# Side-chain replacements in an antibody against a Thermodesulfatator Fe-S oxidoreductase

A loop tyrosine is the most distinctive residue of this site on the Fe-S oxidoreductase from Thermodesulfatator: the starting antibody Fv meets its backbone with one light-chain loop and leans against the residue with another. Around it lie helices, short strands and the rest of its own long loop.

Target sequence: MQAIWQGLEEIFNDIEVAFLETKKRYPKEVRCKPGCVDCCYALFDLSLAEAALLYRDFSRKPRGVRREIMRRVEKYEKEWLRKKPTVLNPFVISAIKIRCPLLNDKKRCELYEARPATCRLYGIPVLIAGETFVCGYSGFEPGKSYPTVYFDKVLERLAALSDKIAPDGSKVRVPLPAALRGRFPGVQFLA

Starting antibody: VH: QVQLVQSGAEVKKPGASVKVSCKASGYTFTDYYIHWVRQAPGQGLEWMGETDPKNGETTYNEKFKGKATMTRDTSTSTAYMELSSLRSEDTAVYYCTIKDFYRHAFAYWGQGTLVTVSS VL: DIVMTQTPLSLSVTPGQPASISCRSSQSLSEPLFAIPLEWYLQKPGQSPKLLIYKASFRASGVPDRFSGSGSGTGFTLKISRVEAEDVGVYYCFQSLERPWTFGGGTKLEIK

Co-folded model of the target and the binder:
């Protein structure tokens, strides 16, 4: 597992460099700041490697904090059941907004240091399957060219790490509630 | 249904000016920078500059500063490029183009306007 | 200014045979994790340029899968796995990393 944590740190450091470079070149367009929580309502799933890191850091939190997070997980699961579309495809799912269980009442992430790649790239242009996406609150203009992070490459690196955790781990996507409950397909972590 | 329709071919004498138009349709004109690309006869493509249609601000390739003036009219969804003090080496086909929203690549081009400068 | 150098200047290809066109930039177009702002255009005789490849390796809508782009850093390649008569024209690479945006000098493809 130590090799997994080191591999994630390398990926996250590369993401940080790309984010800071974009912010340096386009300081007015990158509007992420303390108190901005738009990314905390984006529905996404996790690689197995990201889920493992998230559960590790969750398990290290004080019992009171873990209980608060789990109350919000239950609310998240209820909201998912209510908002769940009849047809599940990535574009319909990406439009669904549900409050992240890790967002506390002070508008801070309870597991900030274990944030998955999506949270770390939110607010700058990313390329996904040949299409560019930006945060709606950013100052990035449609039709203007910007440095754009190749998100598929980030996903490939995360998938490669996930294969080191379990057979076919690269094919596993973990919903956020499952990650926080420690429920991973074909994998049992010794926390 | 994005279309860029340019004005027709022009024949000019040295020293004259010409104004090429590029009428846009099928998208929100003010959302996309308009680019101009030149192609001299038998030559390659050259990027000349771009205009922000919202405010008219233009970034020119230094090679064309003073030669080209790029403007737009938002009420008619039309971009313009004026060439001044024409010389024979200004004979070229001039294209307008925009980058599409998702690919940020020149997916839509005007048909081109041949400007011929001869005495 | 970033100089884009294409080779060969022209090539003649028997229909059904592969073709390969190279483009070299005077400085790297690659940065860690960033998409590569490199495009390929085809200009058929008497027509406007048509987008083939963007971000070095993605095919534009309607482009046949016999076209593929690859490369990183300063070296990029457009491949046509089986050349057809409709592929005749001039191919240009293009960079949009740094203004002024620049095209390669072009590669003319002809049928033998």
């Amino acid at each position: 597992m130590q090799a997994i944590w080191q591999g994630l740190e390398e990926i996250f450091n590369d993401i940080e460099v790309a984010f800071l470079e974009t912010k340096k070149r386009y300081p007015k367009e990158v509007r992420c700041k303390p108190g901005c929580v738009d990314c905390c309502y984006a529905l996404f799933d996790l690689s197995l490697a990201e889920a493992a890191l998230l559960y590790r850091d969750f398990s290290r939190k004080p019992r009171g904090v873990r209980r608060e997070i789990m109350r919000r997980v239950e609310k998240y699961e209820k909201e998912w059941l209510r908002k769940k579309p009849t047809v599940l495809n990535p574009f319909v799912i990406s439009a669904i907004k549900i409050r992240c269980p890790l967002l506390n009442d002070k508008k801070r992430c309870e597991l900030y240091e274990a944030r998955p790649a999506t949270c770390r790239l939110y607010g700058i242009p990313v390329l996904i399957a040949g299409e560019t996406f930006v945060c709606g609150y950013s100052g990035f203009e449609p039709g203007k060219s910007y440095p754009t992070v190749y998100f598929d490459k980030v996903l490939e690196r995360l998938a490669a790490l996930s294969d080191k955790i379990a057979p076919d781990g690269s094919k596993v996507r973990v919903p956020l509630p499952a990650a926080l409950r420690g429920r991973f397909p074909g994998v049992q972590f010794l926390a | 249904q994005v279309q860029l329709v340019q004005s027709g071919a022009e024949v000019k004498k040295p020293g004259a000016s010409v104004k090429v138009s590029c009428k846009a349709s099928g998208y929100t004109f003010t959302d996309y920078y308009i680019h101009w690309v030149r192609q001299a006869p038998g030559q390659g493509l050259e990027w000349m500059g771009e205009t922000d249609p919202k405010n008219g601000e233009t970034t020119y390739n230094e090679k064309f500063k003073g030669k080209a003036t790029m403007t737009r009219d938002t009420s008619t969804s039309t971009a313009y490029m004026e060439l001044s003090s024409l010389r024979s080496e200004d004979t070229a086909v001039y294209y307008c183009t925009i980058k599409d929203f998702y690919r940020h690549a020149f997916a839509y081009w005007g048909q081109g306007t041949l400007v011929t400068v001869s005495s | 200014d970033i100089v884009m150098t294409q080779t060969p200047l022209s090539l003649s290809v028997t229909p059904g045979q592969p073709a390969s066109i190279s483009c070299r930039s005077s400085q790297s177009l690659s940065e860690p994790l960033f998409a590569i702002p490199l495009e390929w255009y085809l200009q058929k005789p008497g027509q406007s340029p048509k987008l083939l490849i963007y971000k070095a390796s993605f095919r534009a809508s309607g482009v046949p899968d016999r076209f593929s782009g690859s490369g990183s850093g300063t070296g990029f390649t457009l491949k046509i796995s089986r050349v057809e008569a409709e592929d005749v024209g001039v191919y240009y690479c293009f960079q949009s990393l740094e203004r002024p945006w620049t095209f390669g000098g072009g590669t003319k493809l002809e049928i033998k």

All structures and binding outcomes here are computed, and none has been measured. Numbering runs sequentially along each chain instead of following an antibody scheme. Antibody residues are labelled heavy or light, and unlabelled residues belong to the target. Each trial makes one replacement in the reference, meaning the best design so far.

## 1. Light L33E

As for light L33E, the antibody is predicted to end up binding far worse. In CDR-L1, light L33 rests against the target's helical residues D14, I15 and V154, while its backbone hydrogen-bonds to that of Y150.

The glutamate variant cannot be placed reliably, so its contacts are unknown. A reasonable inference is that a carboxylate is costly to bury beside hydrophobic side chains and the acidic D14. Leucine stays.

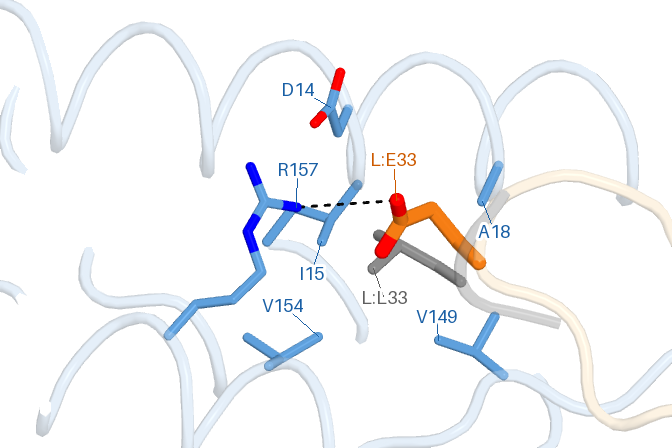
Light L33E near target D14, I15 and V154, with the old side chain in gray, the new one in orange and target residues in blue. These views use one predicted model apiece and draw its polar contacts as dashes; the description keeps to bonds found in a majority of the models.

## 2. Light F58A

Taken on its own, light F58A appears to disfavor predicted binding heavily. The phenylalanine, in CDR-L2, covers L127, G130 and Y150. This variant also yields no trustworthy bound structure, but a methyl group presumably cannot replace the broad nonpolar surface of a ring. The reference is unchanged.

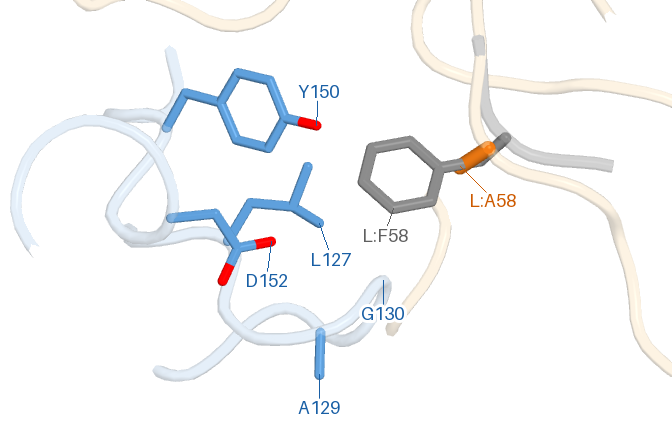
Light F58A beside target L127, G130 and Y150.

## 3. Heavy H104Q

The heavy H104Q variant, set against the reference, is predicted to be a stronger binder. The CDR-H3 histidine lies against T132, whereas glutamine hydrogen-bonds to T148. Elsewhere, heavy F101 settles onto T132 and V134, and light E31 is no longer close to the similarly charged E21.

A flexible amide may suit the threonine hydroxyls here better than a rigid ring, although the surrounding shifts could also contribute. Heavy H104Q is carried forward.

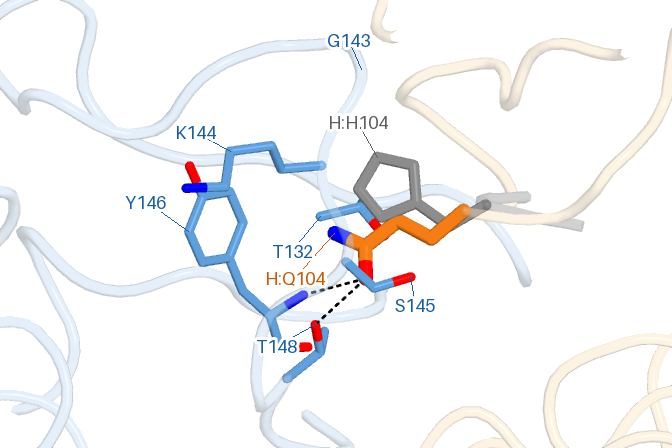
Heavy H104Q with target T132, Y146 and T148.

## 4. Light F58W

In silico, light F58W should leave affinity about where it is. Tryptophan keeps the contacts with G130 and Y150, exchanges L127 for A129 and adds a hydrogen bond to Y150. Meanwhile, heavy K99 loses its bond to S145, and light E31 again approaches E21.

These gains and losses may cancel. Together with the alanine result, this suggests that the position needs bulk and accepts either ring. Phenylalanine is retained.

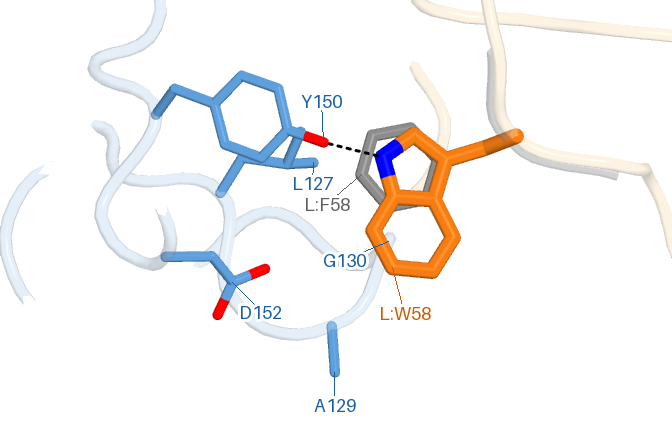
Light F58W among target L127, A129, G130 and Y150.

## 5. Heavy Y33N

Applied to the reference, heavy Y33N favors binding in the model. The CDR-H1 tyrosine leans on K144. Asparagine preserves that contact and gains a main-chain hydrogen bond with G143. Heavy D52 also forms a salt bridge with K144, and heavy Q104 adds a hydrogen bond to T132.

The smaller side chain probably lets the target loop seat more closely, which would explain why the new bonds involve other parts of the antibody. Heavy Y33N+H104Q becomes the reference.

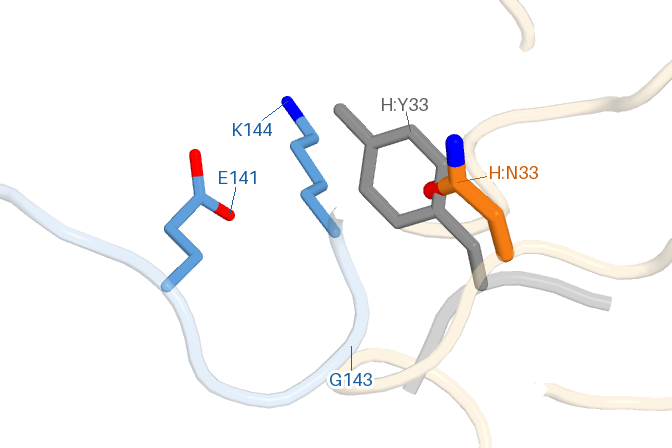
Heavy Y33N next to target E141, G143 and K144.

## 6. Light F34Y

With light F34Y, the antibody is expected to end up binding worse. Light F34, in CDR-L1, fits between helical A18 and loop residues P147, T148 and V149. Tyrosine keeps those neighbors, touches E21, and hydrogen-bonds to the T22 side chain and the backbones of A18 and T22. Light E31 also gains a salt bridge with R25.

The added contacts do not explain the decline. Possibly they fail to repay the cost of stripping water from the hydroxyl. The replacement is dropped.

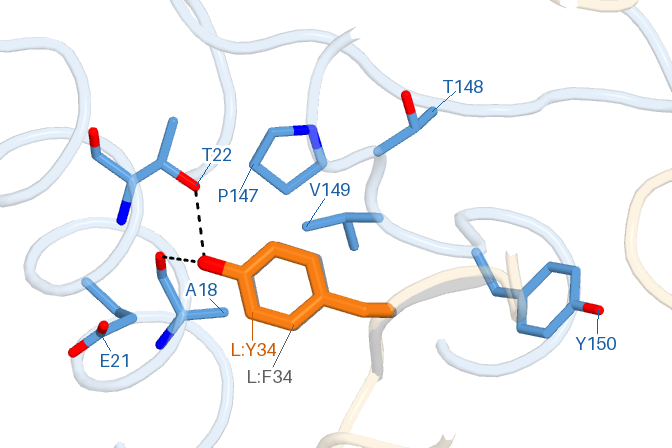
Light F34Y with target A18, E21, T22 and P147 through V149.

## 7. Light K55R

By itself, light K55R appears to weaken modelled binding. Both side chains reach L127 from CDR-L2, and arginine additionally hydrogen-bonds to T132 and T148. However, heavy Q104 loses its bonds to those same threonines and turns to the backbone of K144.

Arginine seems to compete for partners that are already satisfied, so it pays to check what a new bond displaces. Lysine stays.

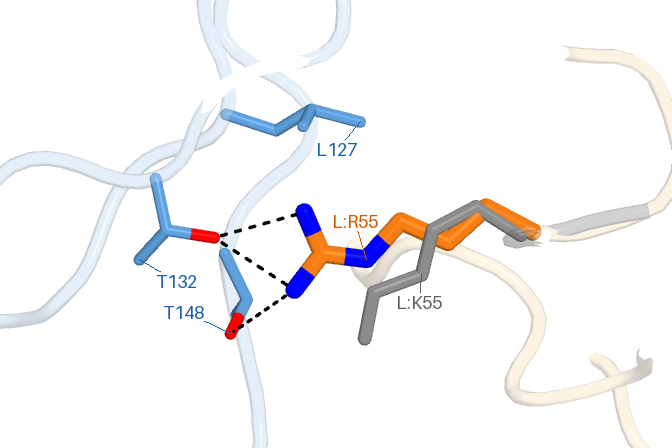
Light K55R near target L127, T132 and T148.

## 8. Light S57N

Compared with the reference, the light S57N variant is computed to be a roughly equivalent binder. This CDR-L2 serine has no persistent target contact, and asparagine only grazes Y150. A salt bridge appears between light E31 and R25 without evident benefit. The position looks peripheral, and serine is kept.

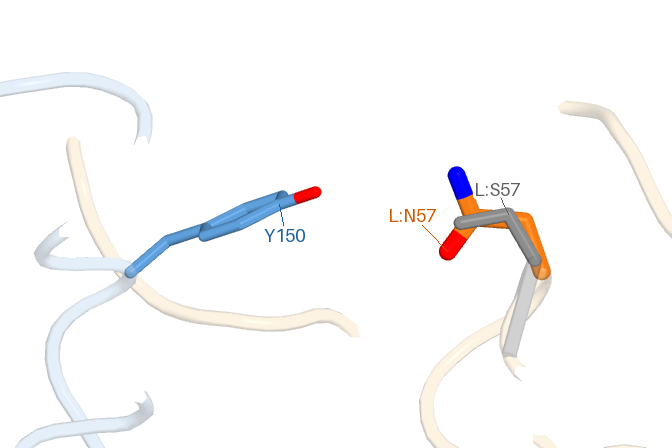
Light S57N beside target Y150.

## 9. Heavy D52E

By calculation, heavy D52E should make little difference to affinity. The CDR-H2 aspartate pairs with K144 while sitting near the acidic E141. Glutamate adds some side-chain contact with K144 but retains both the attraction and the repulsion, which may be why its extra length matters so little. The reference keeps aspartate.

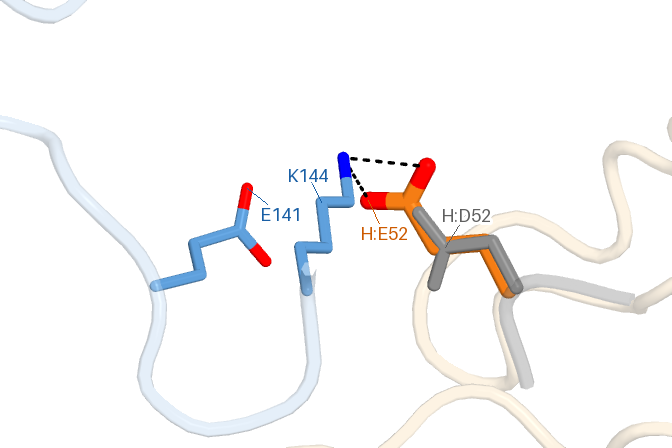
Heavy D52E with target E141 and K144.

## 10. Heavy Y102R

Introduced into the reference, heavy Y102R improves predicted binding. In CDR-H3, tyrosine and arginine both lie along E131 and make the same hydrogen bonds to T132 through their backbone.

The contacts therefore leave the gain unexplained. A positive charge near E131 plausibly helps, although no salt bridge is seen in this variant. The reference is now heavy Y33N+Y102R+H104Q.

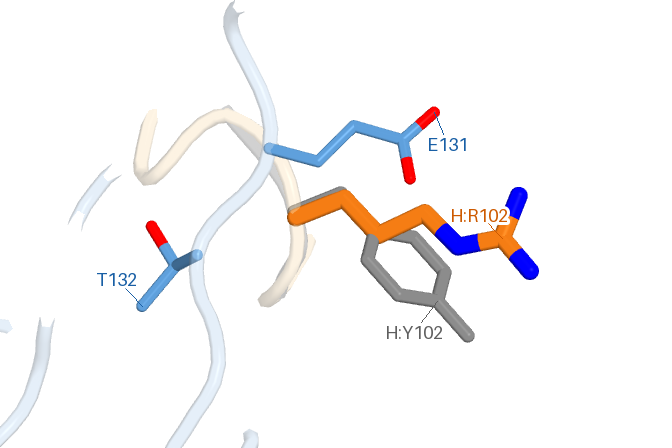
Heavy Y102R alongside target E131 and T132.

## 11. Light F34V

As for light F34V, the antibody comes out binding worse in the prediction. Where phenylalanine sits firmly against A18, P147, T148 and V149, valine merely brushes A18, T148, V149 and Y150. Light L33 picks up a contact with K153, but the short, branched valine probably cannot span the gap between helix and loop. It is not adopted.

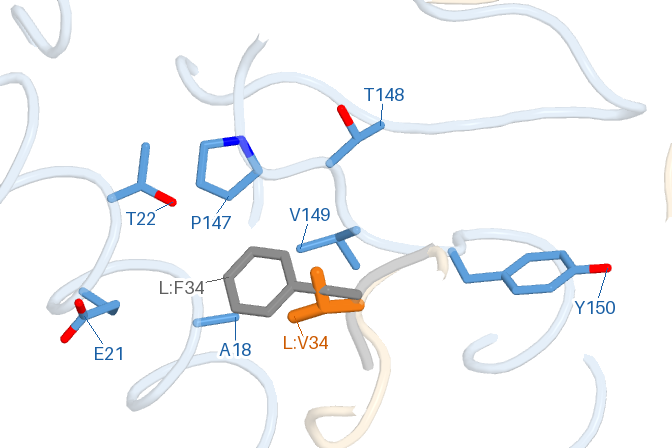
Light F34V near target A18 and P147 through Y150.

## 12. Light F34L

Taken alone, light F34L appears to disfavor computed binding. Leucine holds on to P147 and V149 but gives up A18 and T148. New contacts from light A35 to T148 and Y150, and from the light K55 backbone to Y150, apparently do not compensate.

Given the tyrosine and valine results, this pocket seems to prefer a large, flat side chain without a polar tip. Phenylalanine remains.

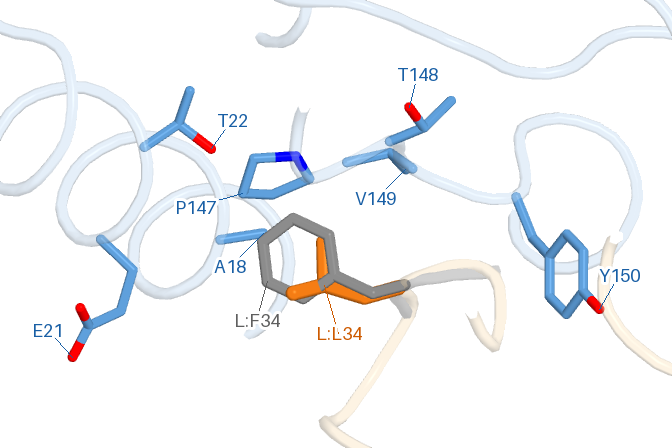
Light F34L with target A18, P147, T148 and V149.

## 13. Light S96T

The light S96T variant, set beside the reference, is predicted to bind about equally well. Neither serine nor threonine makes a lasting target contact from this CDR-L3 position, so the added methyl group probably has little to act on. The reference stands.

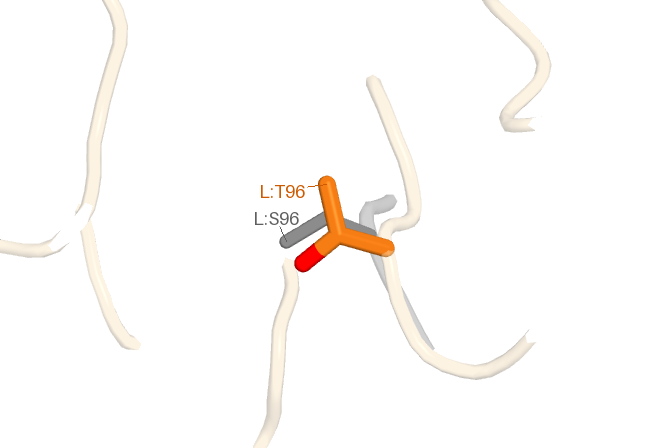
Light S96T, with no target residue close enough to be drawn.

## 14. Light L33K

In silico, light L33K should lower affinity sharply. Lysine keeps the backbone bond with Y150 and forms a salt bridge with D14, but it loses I15 and V154 and brings its charge near R157. A new salt bridge between heavy R102 and E131 does not rescue it.

Because both charges fare badly here, lost hydrophobic contact is a likelier common cause than repulsion from any one neighbor. Leucine is retained.

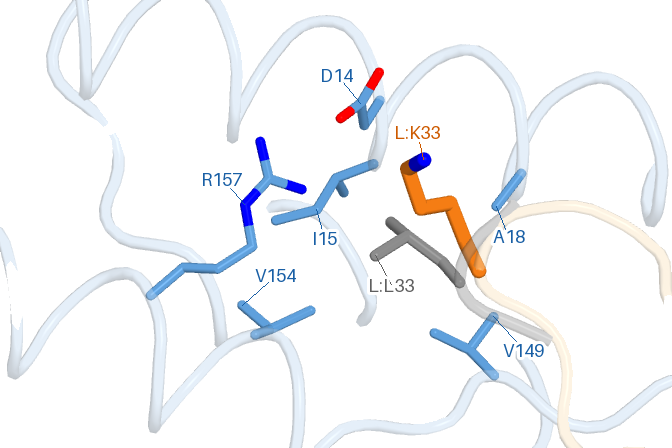
Light L33K among target D14, I15, V154 and R157.

## The resulting design and what the target favors

The best design overall is heavy Y33N+Y102R+H104Q, with the light chain unchanged. It is predicted to bind far better than the starting antibody, and its interface is modelled with confidence.

Final antibody: VH: QVQLVQSGAEVKKPGASVKVSCKASGYTFTDYNIHWVRQAPGQGLEWMGETDPKNGETTYNEKFKGKATMTRDTSTSTAYMELSSLRSEDTAVYYCTIKDFRRQAFAYWGQGTLVTVSS VL: DIVMTQTPLSLSVTPGQPASISCRSSQSLSEPLFAIPLEWYLQKPGQSPKLLIYKASFRASGVPDRFSGSGSGTGFTLKISRVEAEDVGVYYCFQSLERPWTFGGGTKLEIK

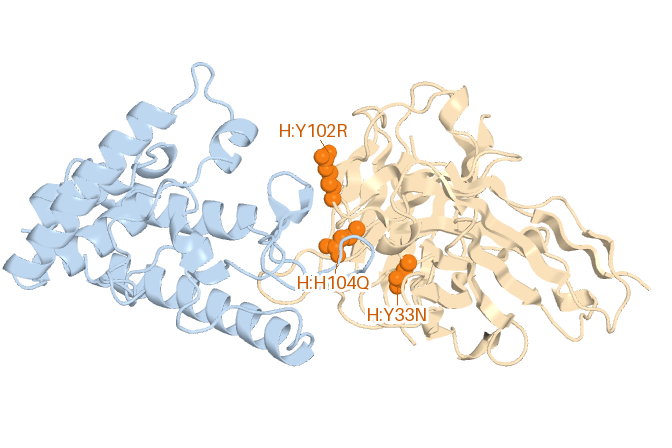
The whole final complex, with the target in pale blue, the antibody in pale orange and the side chains of heavy Y33N+Y102R+H104Q as orange spheres.

On the light chain, the predictions favor nonpolar anchors: leucine at light 33 against I15 and V154, phenylalanine at light 34 between A18 and the P147 to V149 stretch, and a large aromatic at light 58 over G130 and Y150.

On the heavy chain, they favor polar side chains: a compact asparagine at heavy 33 beside G143 and K144, arginine at heavy 102 near E131, and glutamine at heavy 104 bonding to T132 and T148. Either acid serves at heavy 52, opposite K144.

They argue against a charge at light 33, a smaller or hydroxylated side chain at light 34, truncation of light 58, and arginine at light 55, where it appears to take over the partners of heavy Q104.